# A nanobody against the anti-sigma F factor antagonist

The target is the anti-sigma F factor antagonist from Bacillales Family X. Incertae Sedis.

Target sequence: MFALETEKRDQVLIVRLSGELDHHTAPELRTALDRAIDGDGVRDIVLNLSALSFMDSSGIGVLLGRYKKVQSVGGRLVVCGLGPTVRRIFELAGLLKILTVAASEAEALDALGVA

Starting nanobody, numbered sequentially along the chain: EVQLQESGGGLVQAGGSLRLSCAASGRTDSIIFMGWFRQAPGKEREFVAEIIVVYGRTYYADSVKGRFTISRDNAKNTVYLQMNSLKPEDTAVYYCAAYAPGEIFEIYWGQGTQVTVSS

Computed backbone of the complex, before any changes:
Amino acid sequence: MFALETEKRDQVLIVRLSGELDHHTAPELRTALDRAIDGDGVRDIVLNLSALSFMDSSGIGVLLGRYKKVQSVGGRLVVCGLGPTVRRIFELAGLLKILTVAASEAEALDALGVA
Amino acid sequence: EVQLQESGGGLVQAGGSLRLSCAASGRTDSIIFMGWFRQAPGKEREFVAEIIVVYGRTYYADSVKGRFTISRDNAKNTVYLQMNSLKPEDTAVYYCAAYAPGEIFEIYWGQGTQVTVSS
């Protein structure tokens, strides 16, 4: 059900999630992003949530933790493709004030100055 | 400025049941998740159960699934953990957690309540 797909373009990692990001699945995302930042020379992350149907507290924790981690190495994390349920969670949790949200991968790459 | 007060812990025989309560006060309308964690002596705090306030959806650790039930009373801003078929391995301090926006995303913890399951 949950799936994580990545595509690396120089120092930018595009991560596409599908399914639900919860206590069972959040560790996989955390590990993938940590590996990319720590070992693969990734500075910027585009997190495409267009196929993600739901998110709980652990999903938010991973996002915010990786947002801070990317910032610490001088990079940026941009989220895109929020569906209505995940957008509502973002609104309730106050994430729209913290995270950069783009409509699409193309807009996210534009915001990073890559495209 | 969310305060959490747990109650309901105690000593119980294996196979027995116990119900924990966690009352929230303060900025309770900002809480978006509530849940329970536990910590046995010498171990790290581990996830037990969570309820997503706006959707009522629940999640459980595999070790408690089918035995524990989390529920919520919105009128009292209280979450409950009904623990059935208790095992000595369930012995731990149980902590209530509430998740709400703050400067970033804030986690508020209760003081903990001891659950001891004897064989």
């Amino acid at each position: 059900m949950f799936a994580l797909e990545t595509e690396k373009r120089d120092q930018v990692l595009i991560v596409r999630l599908s399914g639900e990001l919860d206590h069972h699945t959040a560790p996989e995302l955390r590990t993938a992003l940590d590996r990319a930042i720590d070992g693969d020379g990734v500075r910027d992350i585009v997190l495409n949530l267009s196929a993600l149907s739901f998110m709980d507290s652990s999903g938010i924790g991973v996002l915010l933790g990786r947002y801070k981690k990317v910032q610490s190495v001088g990079g940026r994390l941009v989220v895109c493709g929020l569906g209505p349920t995940v957008r509502r969670i973002f609104e309730l949790a106050g994430l729209l004030k913290i995270l950069t949200v783009a409509a699409s991968e193309a807009e996210a790459l534009d915001a990073l100055g890559v495209a | 400025e969310v305060q959490l007060q747990e109650s309901g812990g105690g000593l119980v025989q294996a196979g027995g049941s116990l119900r924990l309560s966690c009352a929230a006060s303060g900025r309770t309308d900002s809480i978006i998740f509530m849940g329970w964690f536990r910590q046995a002596p010498g171990k790290e705090r581990e996830f037990v159960a969570e309820i997503i306030v706006v959707y009522g959806r629940t999640y459980y650790a595999d070790s408690v699934k089918g035995r524990f039930t989390i529920s919520r009373d919105n009128a009292k801003n209280t979450v409950y953990l009904q623990m059935n078929s208790l095992k000595p391995e369930d012995t731990a301090v149980y902590y209530c957690a509430a998740y709400a926006p703050g400067e970033i995303f804030e986690i508020y913890w209760g003081q903990g309540t001891q659950v001891t399951v004897s064989s």

All structures here, and the binding outcomes drawn from them, are computed rather than measured.

## The CDR2 and CDR3 loops

Does I52V, in the binder's CDR2, improve affinity for the target?

Result: Yes, predicted affinity improves greatly. Binder Ile52 lies against target Phe54 and Asp56, while the shorter valine touches only Phe54. Trimming one carbon may relieve crowding beside the charged aspartate while preserving the hydrophobic contact. This mutant becomes the parent sequence, the best so far and the basis for further substitutions.

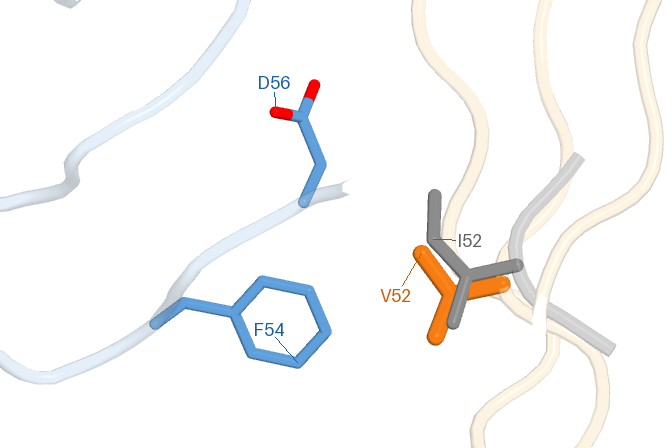
I52V beside target Phe54 and Asp56, with the old side chain gray, the new one orange and target residues blue. Dashes in these pictures mark polar contacts in a single prediction; the text goes by what most predictions agree on, which may be fewer bonds.

Does Y55S/G102R/I104P/F105L, spanning CDR2 and CDR3, leave the target bound more firmly than the parent sequence does?

Result: No, far less firmly in the prediction. In the parent, binder Tyr55 rests on target Phe54, Thr85 and Ile89, and binder Ile104 and Phe105 together cover target Ile60, Leu64, Ala93 and Ile98. Binder Gly102 has no regular partner. The mutant cannot be placed reliably, and no single substitution can be blamed. The parent stays.

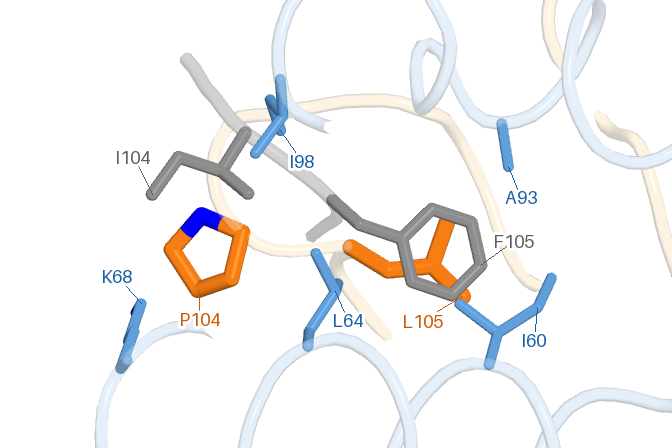
F105L and I104P near target Ile60, Leu64, Ala93 and Ile98.

Could Y55S alone give the binder a tighter hold?

Result: No, the modelled hold is much looser, again with no dependable binding position. Serine is probably too short and polar to replace the ring lying across target Phe54, Thr85 and Ile89. This substitution is enough for a large loss by itself, so the binder keeps Tyr55.

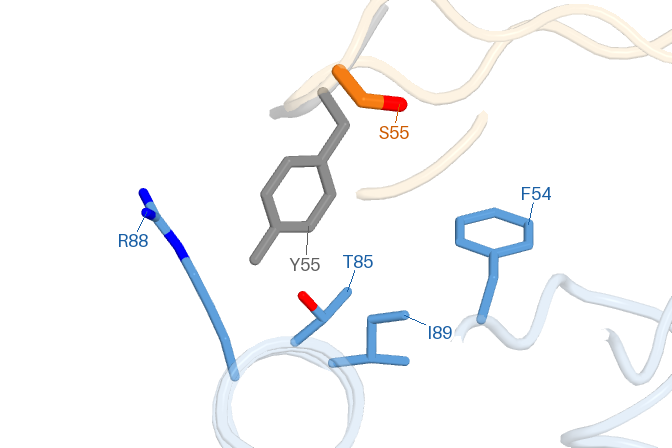
Y55S beside target Phe54, Thr85, Arg88 and Ile89.

Does P101N, in CDR3, raise the binder's affinity?

Result: No, predicted affinity drops. Binder Pro101 only grazes target Leu92 and Ala93, whereas asparagine sits against both and hydrogen-bonds to the Leu92 backbone. However, binder Ile104 loses target Leu64 and Ile98. In this parent, the rigid proline may support a loop shape worth more than the new bond, and it is retained.

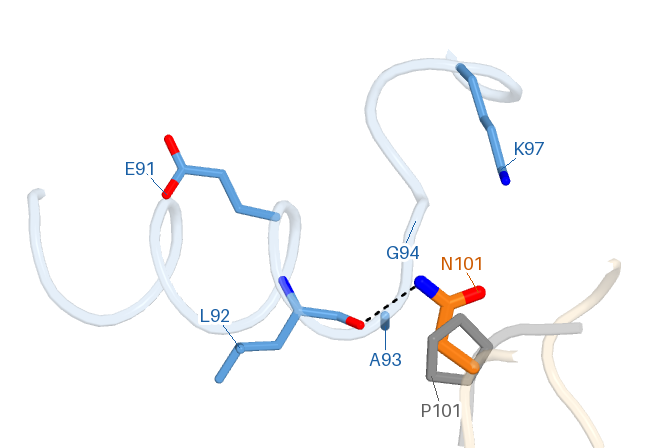
P101N near target Glu91, Leu92, Ala93 and Gly94.

Is the target bound more firmly with Y55F in CDR2?

Result: No, it is predicted to be bound less firmly. Phenylalanine keeps the contacts with target Phe54, Thr85 and Ile89 and adds Arg88, so the contacts do not explain the loss. Tyrosine's hydroxyl may suit this partly polar surface. The parent is unchanged.

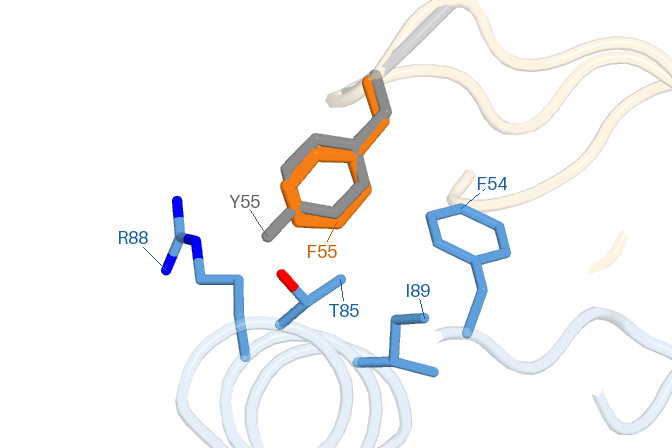
Y55F beside target Phe54, Thr85, Arg88 and Ile89.

## The aromatic side chains and their neighbours

Could F33V, in CDR1, tighten the hold on the target?

Result: No, the computed hold is far looser. Binder Phe33 spans target Asp56, Ser57 and Ile60, and with valine there is no trustworthy arrangement of the complex. A small branched side chain probably cannot cover the same surface as the broad ring. Phenylalanine stays.

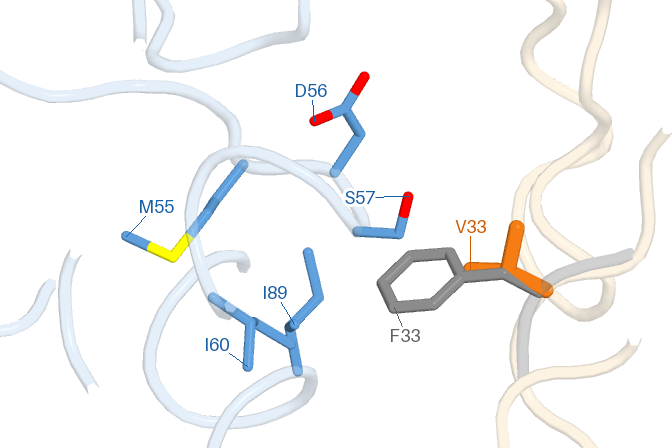
F33V, overlaid on the parent's pose, near target Asp56, Ser57 and Ile60.

Does Y59A/Y99H/I104V/F105L, across CDR2 and CDR3, improve affinity?

Result: No, predicted affinity is about steady. Binder Ala59 gives up the tyrosine's contacts with target Asp22, His23, Phe54 and Asp56, while binder His99 still meets target Ser57. Binder Val104 and Leu105 both lose target Leu64 but between them keep Ile60, Ala93 and Ile98. Binder Tyr55 also leaves target Phe54. The lost contacts seem dispensable, although opposing effects could cancel. The mutant is not carried forward.

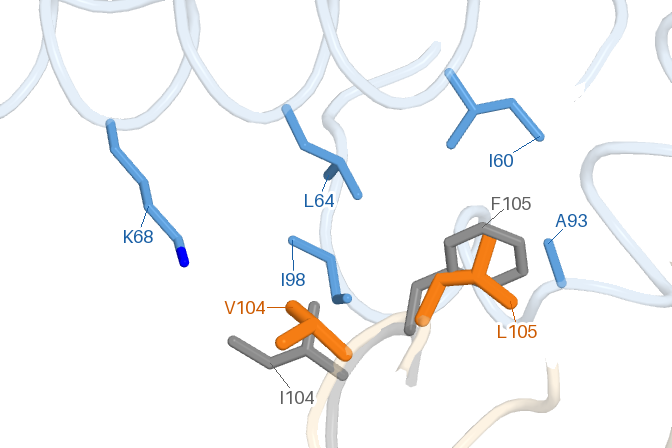
F105L and I104V near target Ile60, Leu64, Ala93 and Ile98.

Does the V52F/Y55E/Y99F/P101N mutant bind more firmly than the parent sequence?

Result: No, less firmly, as modelled. Binder Phe52 reaches beyond target Phe54 to Ile89 and Leu92, but binder Glu55 keeps none of the tyrosine's contacts. Binder Phe99 stays on target Ser57, and binder Asn101 bonds to the backbone of target Leu92. Elsewhere, binder Tyr59 loses target Asp56, and binder Ile104 loses target Leu64 and Ile98. Trading a packed ring for a charge is one plausible cost, though it is not isolated here. The parent stays.

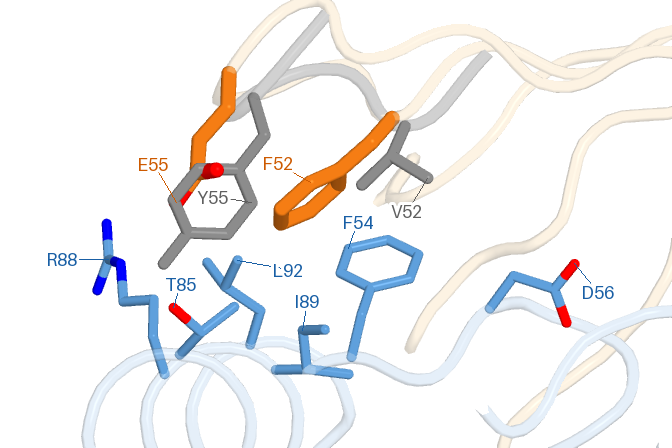
V52F and Y55E near target Phe54, Thr85, Ile89 and Leu92.

## The charged edge and the helical patch

Could R57F, in CDR2, give a tighter hold?

Result: No, a much looser hold is predicted. Binder Arg57 forms a salt bridge with target Glu20 and leans on target Phe54. Phenylalanine keeps only the latter contact. Binder Tyr55 also loses target Phe54 and Ile89, and binder Tyr59 loses target Asp56. The charge pair probably helps seat the whole loop, and arginine is kept.

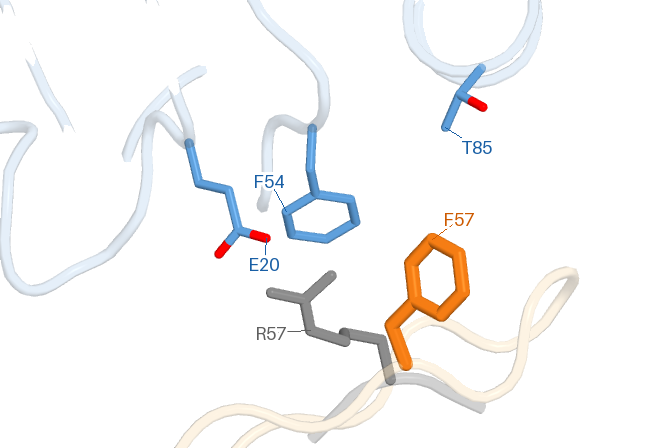
R57F near target Glu20, Phe54 and Thr85.

Does affinity improve with F105W in CDR3?

Result: No, computed affinity falls. Both rings touch target Ile60, Leu64 and Ala93, so the contacts offer no explanation. The bulkier tryptophan may fit this hydrophobic patch less comfortably. The binder keeps Phe105.

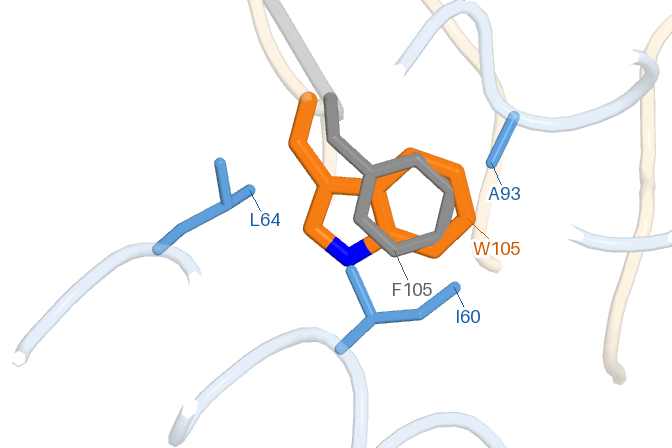
F105W beside target Ile60, Leu64 and Ala93.

Does P101A leave the target more firmly bound?

Result: No, binding is expected to be less firm. Alanine rests on target Ala93, where proline only brushes Leu92 and Ala93, but binder Ile104 loses target Leu64. As with P101N, replacing only the proline may unsettle CDR3. The parent is unchanged.

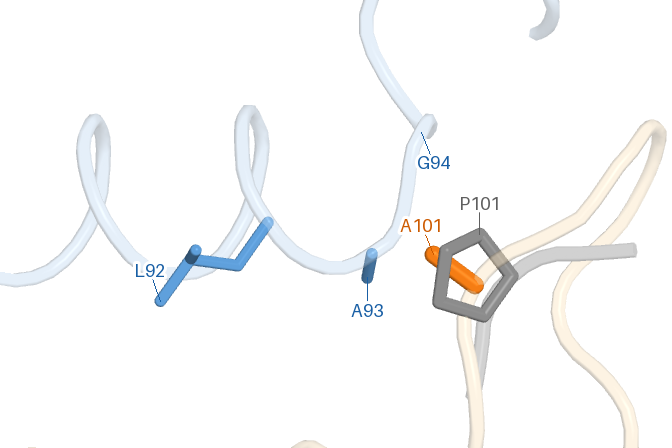
P101A near target Leu92, Ala93 and Gly94.

Could G102R, also in CDR3, strengthen the binder's hold?

Result: No, the predicted hold is looser. Neither glycine nor arginine makes lasting contact with the target, yet binder Pro101 settles onto target Ala93 and binder Ile104 leaves target Leu64. The effect appears indirect, perhaps through loop shape. The substitution is dropped.

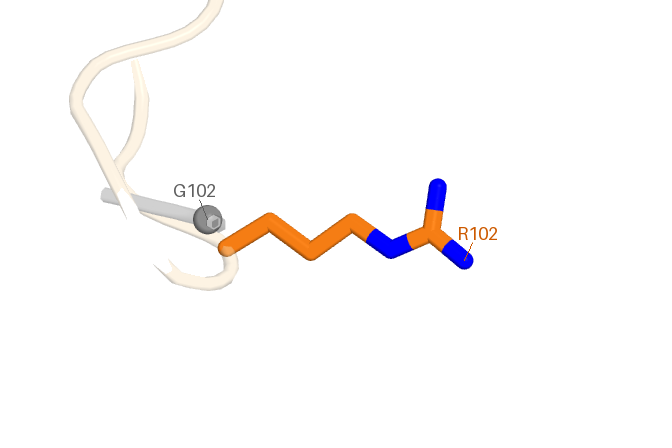
G102R, with no target residue close enough to be drawn.

## The surface around target Phe54, Ser57 and Leu92

Does V52F on its own improve affinity?

Result: No, predicted affinity drops sharply. Phenylalanine keeps valine's contact with target Phe54 and adds Ile89 and Leu92, but binder Tyr55 loses target Phe54, Thr85 and Ile89. The large ring seems to displace its CDR2 neighbour, so its new contacts come at the expense of better ones. Valine stays.

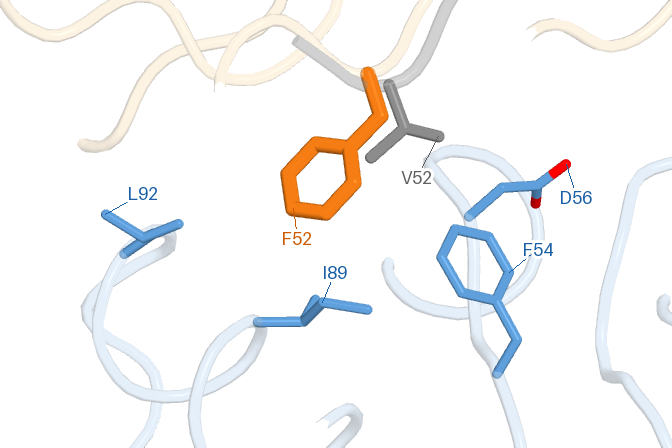
V52F beside target Phe54, Asp56, Ile89 and Leu92.

Is the target held more firmly with F33P in CDR1?

Result: No, far less firmly in the model. The ring covering target Asp56, Ser57 and Ile60 is gone, and the binder's placement becomes uncertain. Proline may also distort the backbone, but the similar result with valine points to the missing ring. The parent stays.

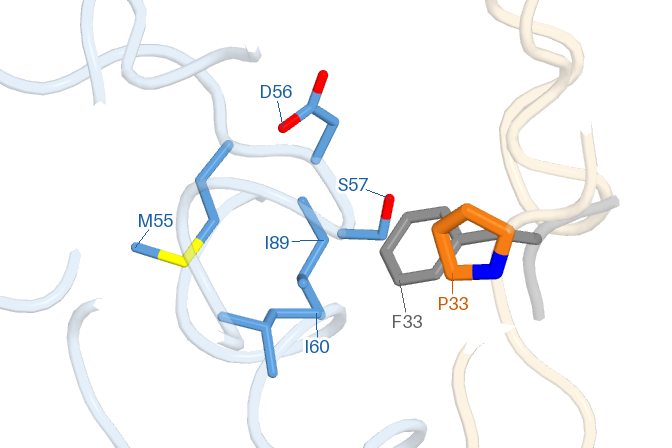
F33P, overlaid on the parent's pose, near target Asp56, Ser57 and Ile60.

Could V52M/V54A/Y55F/I104G, in CDR2 and CDR3, give a tighter hold?

Result: No, the modelled hold is much looser. Binder Met52 still meets target Phe54, and binder Phe55 adds target Arg88. Binder Ala54 scarcely reaches target Leu92, which valine covers, and binder Gly104 loses target Leu64 and Ile98, although binder Phe105 gains target Ser57. Y55F is unfavourable alone, and thinner hydrophobic packing may add to that cost, but the shares cannot be separated. None of these substitutions is kept.

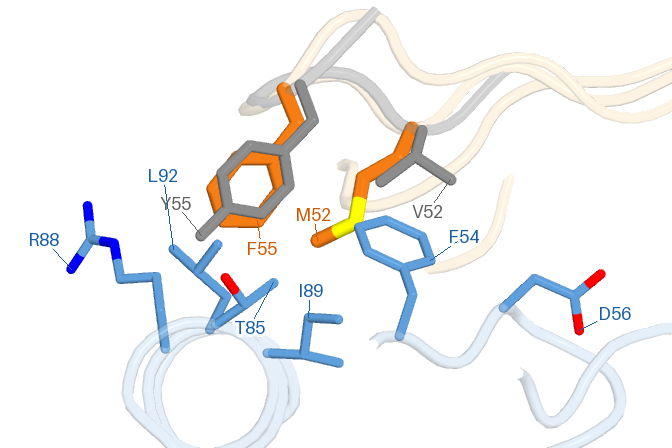
Y55F and V52M near target Phe54, Thr85, Arg88 and Ile89.

Does I32V, in CDR1, raise affinity for the target?

Result: Yes, predicted affinity improves. Binder Ile32 touches target Leu92 and Ala93. Valine keeps only Leu92, while binder Pro101 now rests against target Ala93. The smaller side chain may let CDR1 and CDR3 share this helix more comfortably. This mutant, carrying I32V/I52V, becomes the parent sequence.

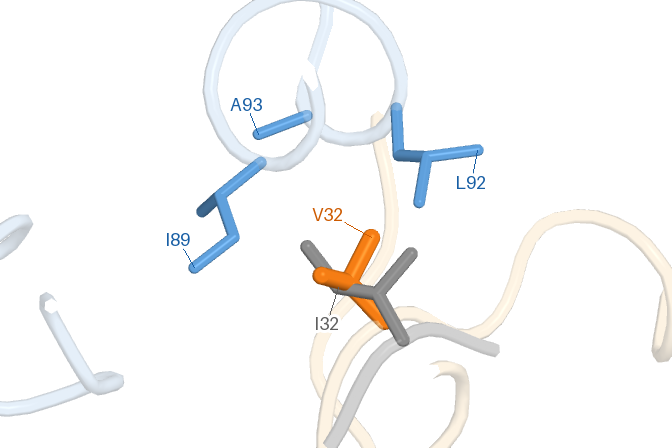
I32V near target Ile89, Leu92 and Ala93.

Does Y59G/Y99F/P101N/G102L, in CDR2 and CDR3, leave the target bound more firmly than this parent does?

Result: Yes, more firmly in the prediction. Binder Gly59 gives up the tyrosine's contacts with target Asp22, Phe54 and Asp56, and binder Phe99 stays on target Ser57. Binder Asn101 keeps target Ala93 and adds a hydrogen bond to the backbone of target Leu92. Binder Leu102, like glycine, has no regular partner. Elsewhere, binder Phe105 gains target Leu64, binder Ile104 loses target Leu64 and Ile98, and binder Tyr55 loses target Phe54.

Since P101N alone lowers predicted affinity in the earlier parent, the value of its hydrogen bond may depend on the surrounding residues. No single substitution can take the credit, and all four are carried forward.

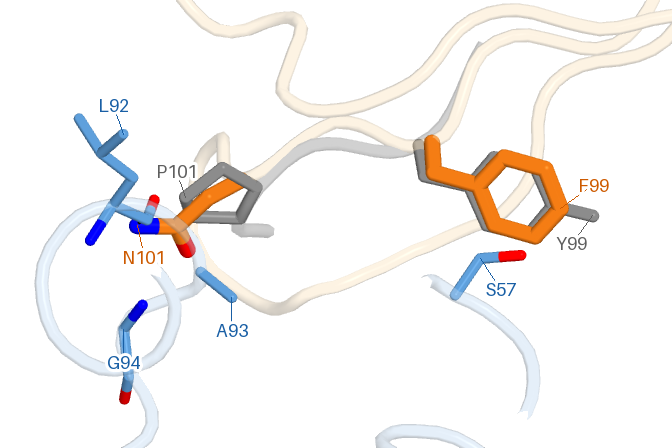
P101N and Y99F near target Ser57, Leu92, Ala93 and Gly94.

## The whole interface

The best design overall carries I32V/I52V/Y59G/Y99F/P101N/G102L and is predicted to bind far better than the starting nanobody.

Final sequence: EVQLQESGGGLVQAGGSLRLSCAASGRTDSIVFMGWFRQAPGKEREFVAEIVVVYGRTGYADSVKGRFTISRDNAKNTVYLQMNSLKPEDTAVYYCAAFANLEIFEIYWGQGTQVTVSS

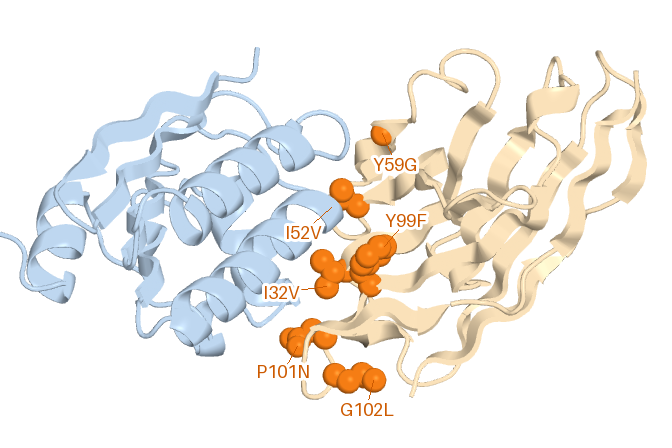
The final complex, with the target pale blue, the binder pale orange and side chains that differ from the start as orange spheres.

The predictions favor three anchors on the binder. Phe33 lays a ring over target Asp56, Ser57 and Ile60. Tyr55 covers target Thr85, Arg88 and Ile89, where even phenylalanine does less well. Arg57 supplies a positive charge opposite target Glu20. Beside these anchors, they favor compact valines over isoleucines at binder positions 32 and 52, against target Leu92 and Phe54 respectively.

In CDR3, the favored design puts hydrophobic Phe105 on target Ile60, Leu64 and Ala93, and a ring at position 99 against target Ser57. Binder Asn101 is supported only as part of the final combination, and the contacts of binder Tyr59 and Ile104 appear expendable. Binder Phe47, Glu50, Tyr60 and Asp62 meet the polar patch of target His23, His24 and Ser57, but their importance is untested.

The predictions argue against removing the binder's rings at 33 or 55, losing the charge at 57, adding bulk at 52 or 105, and making isolated substitutions such as P101N, P101A or G102R. They favor side chains that fit alongside their neighbours over those that simply touch more of the target.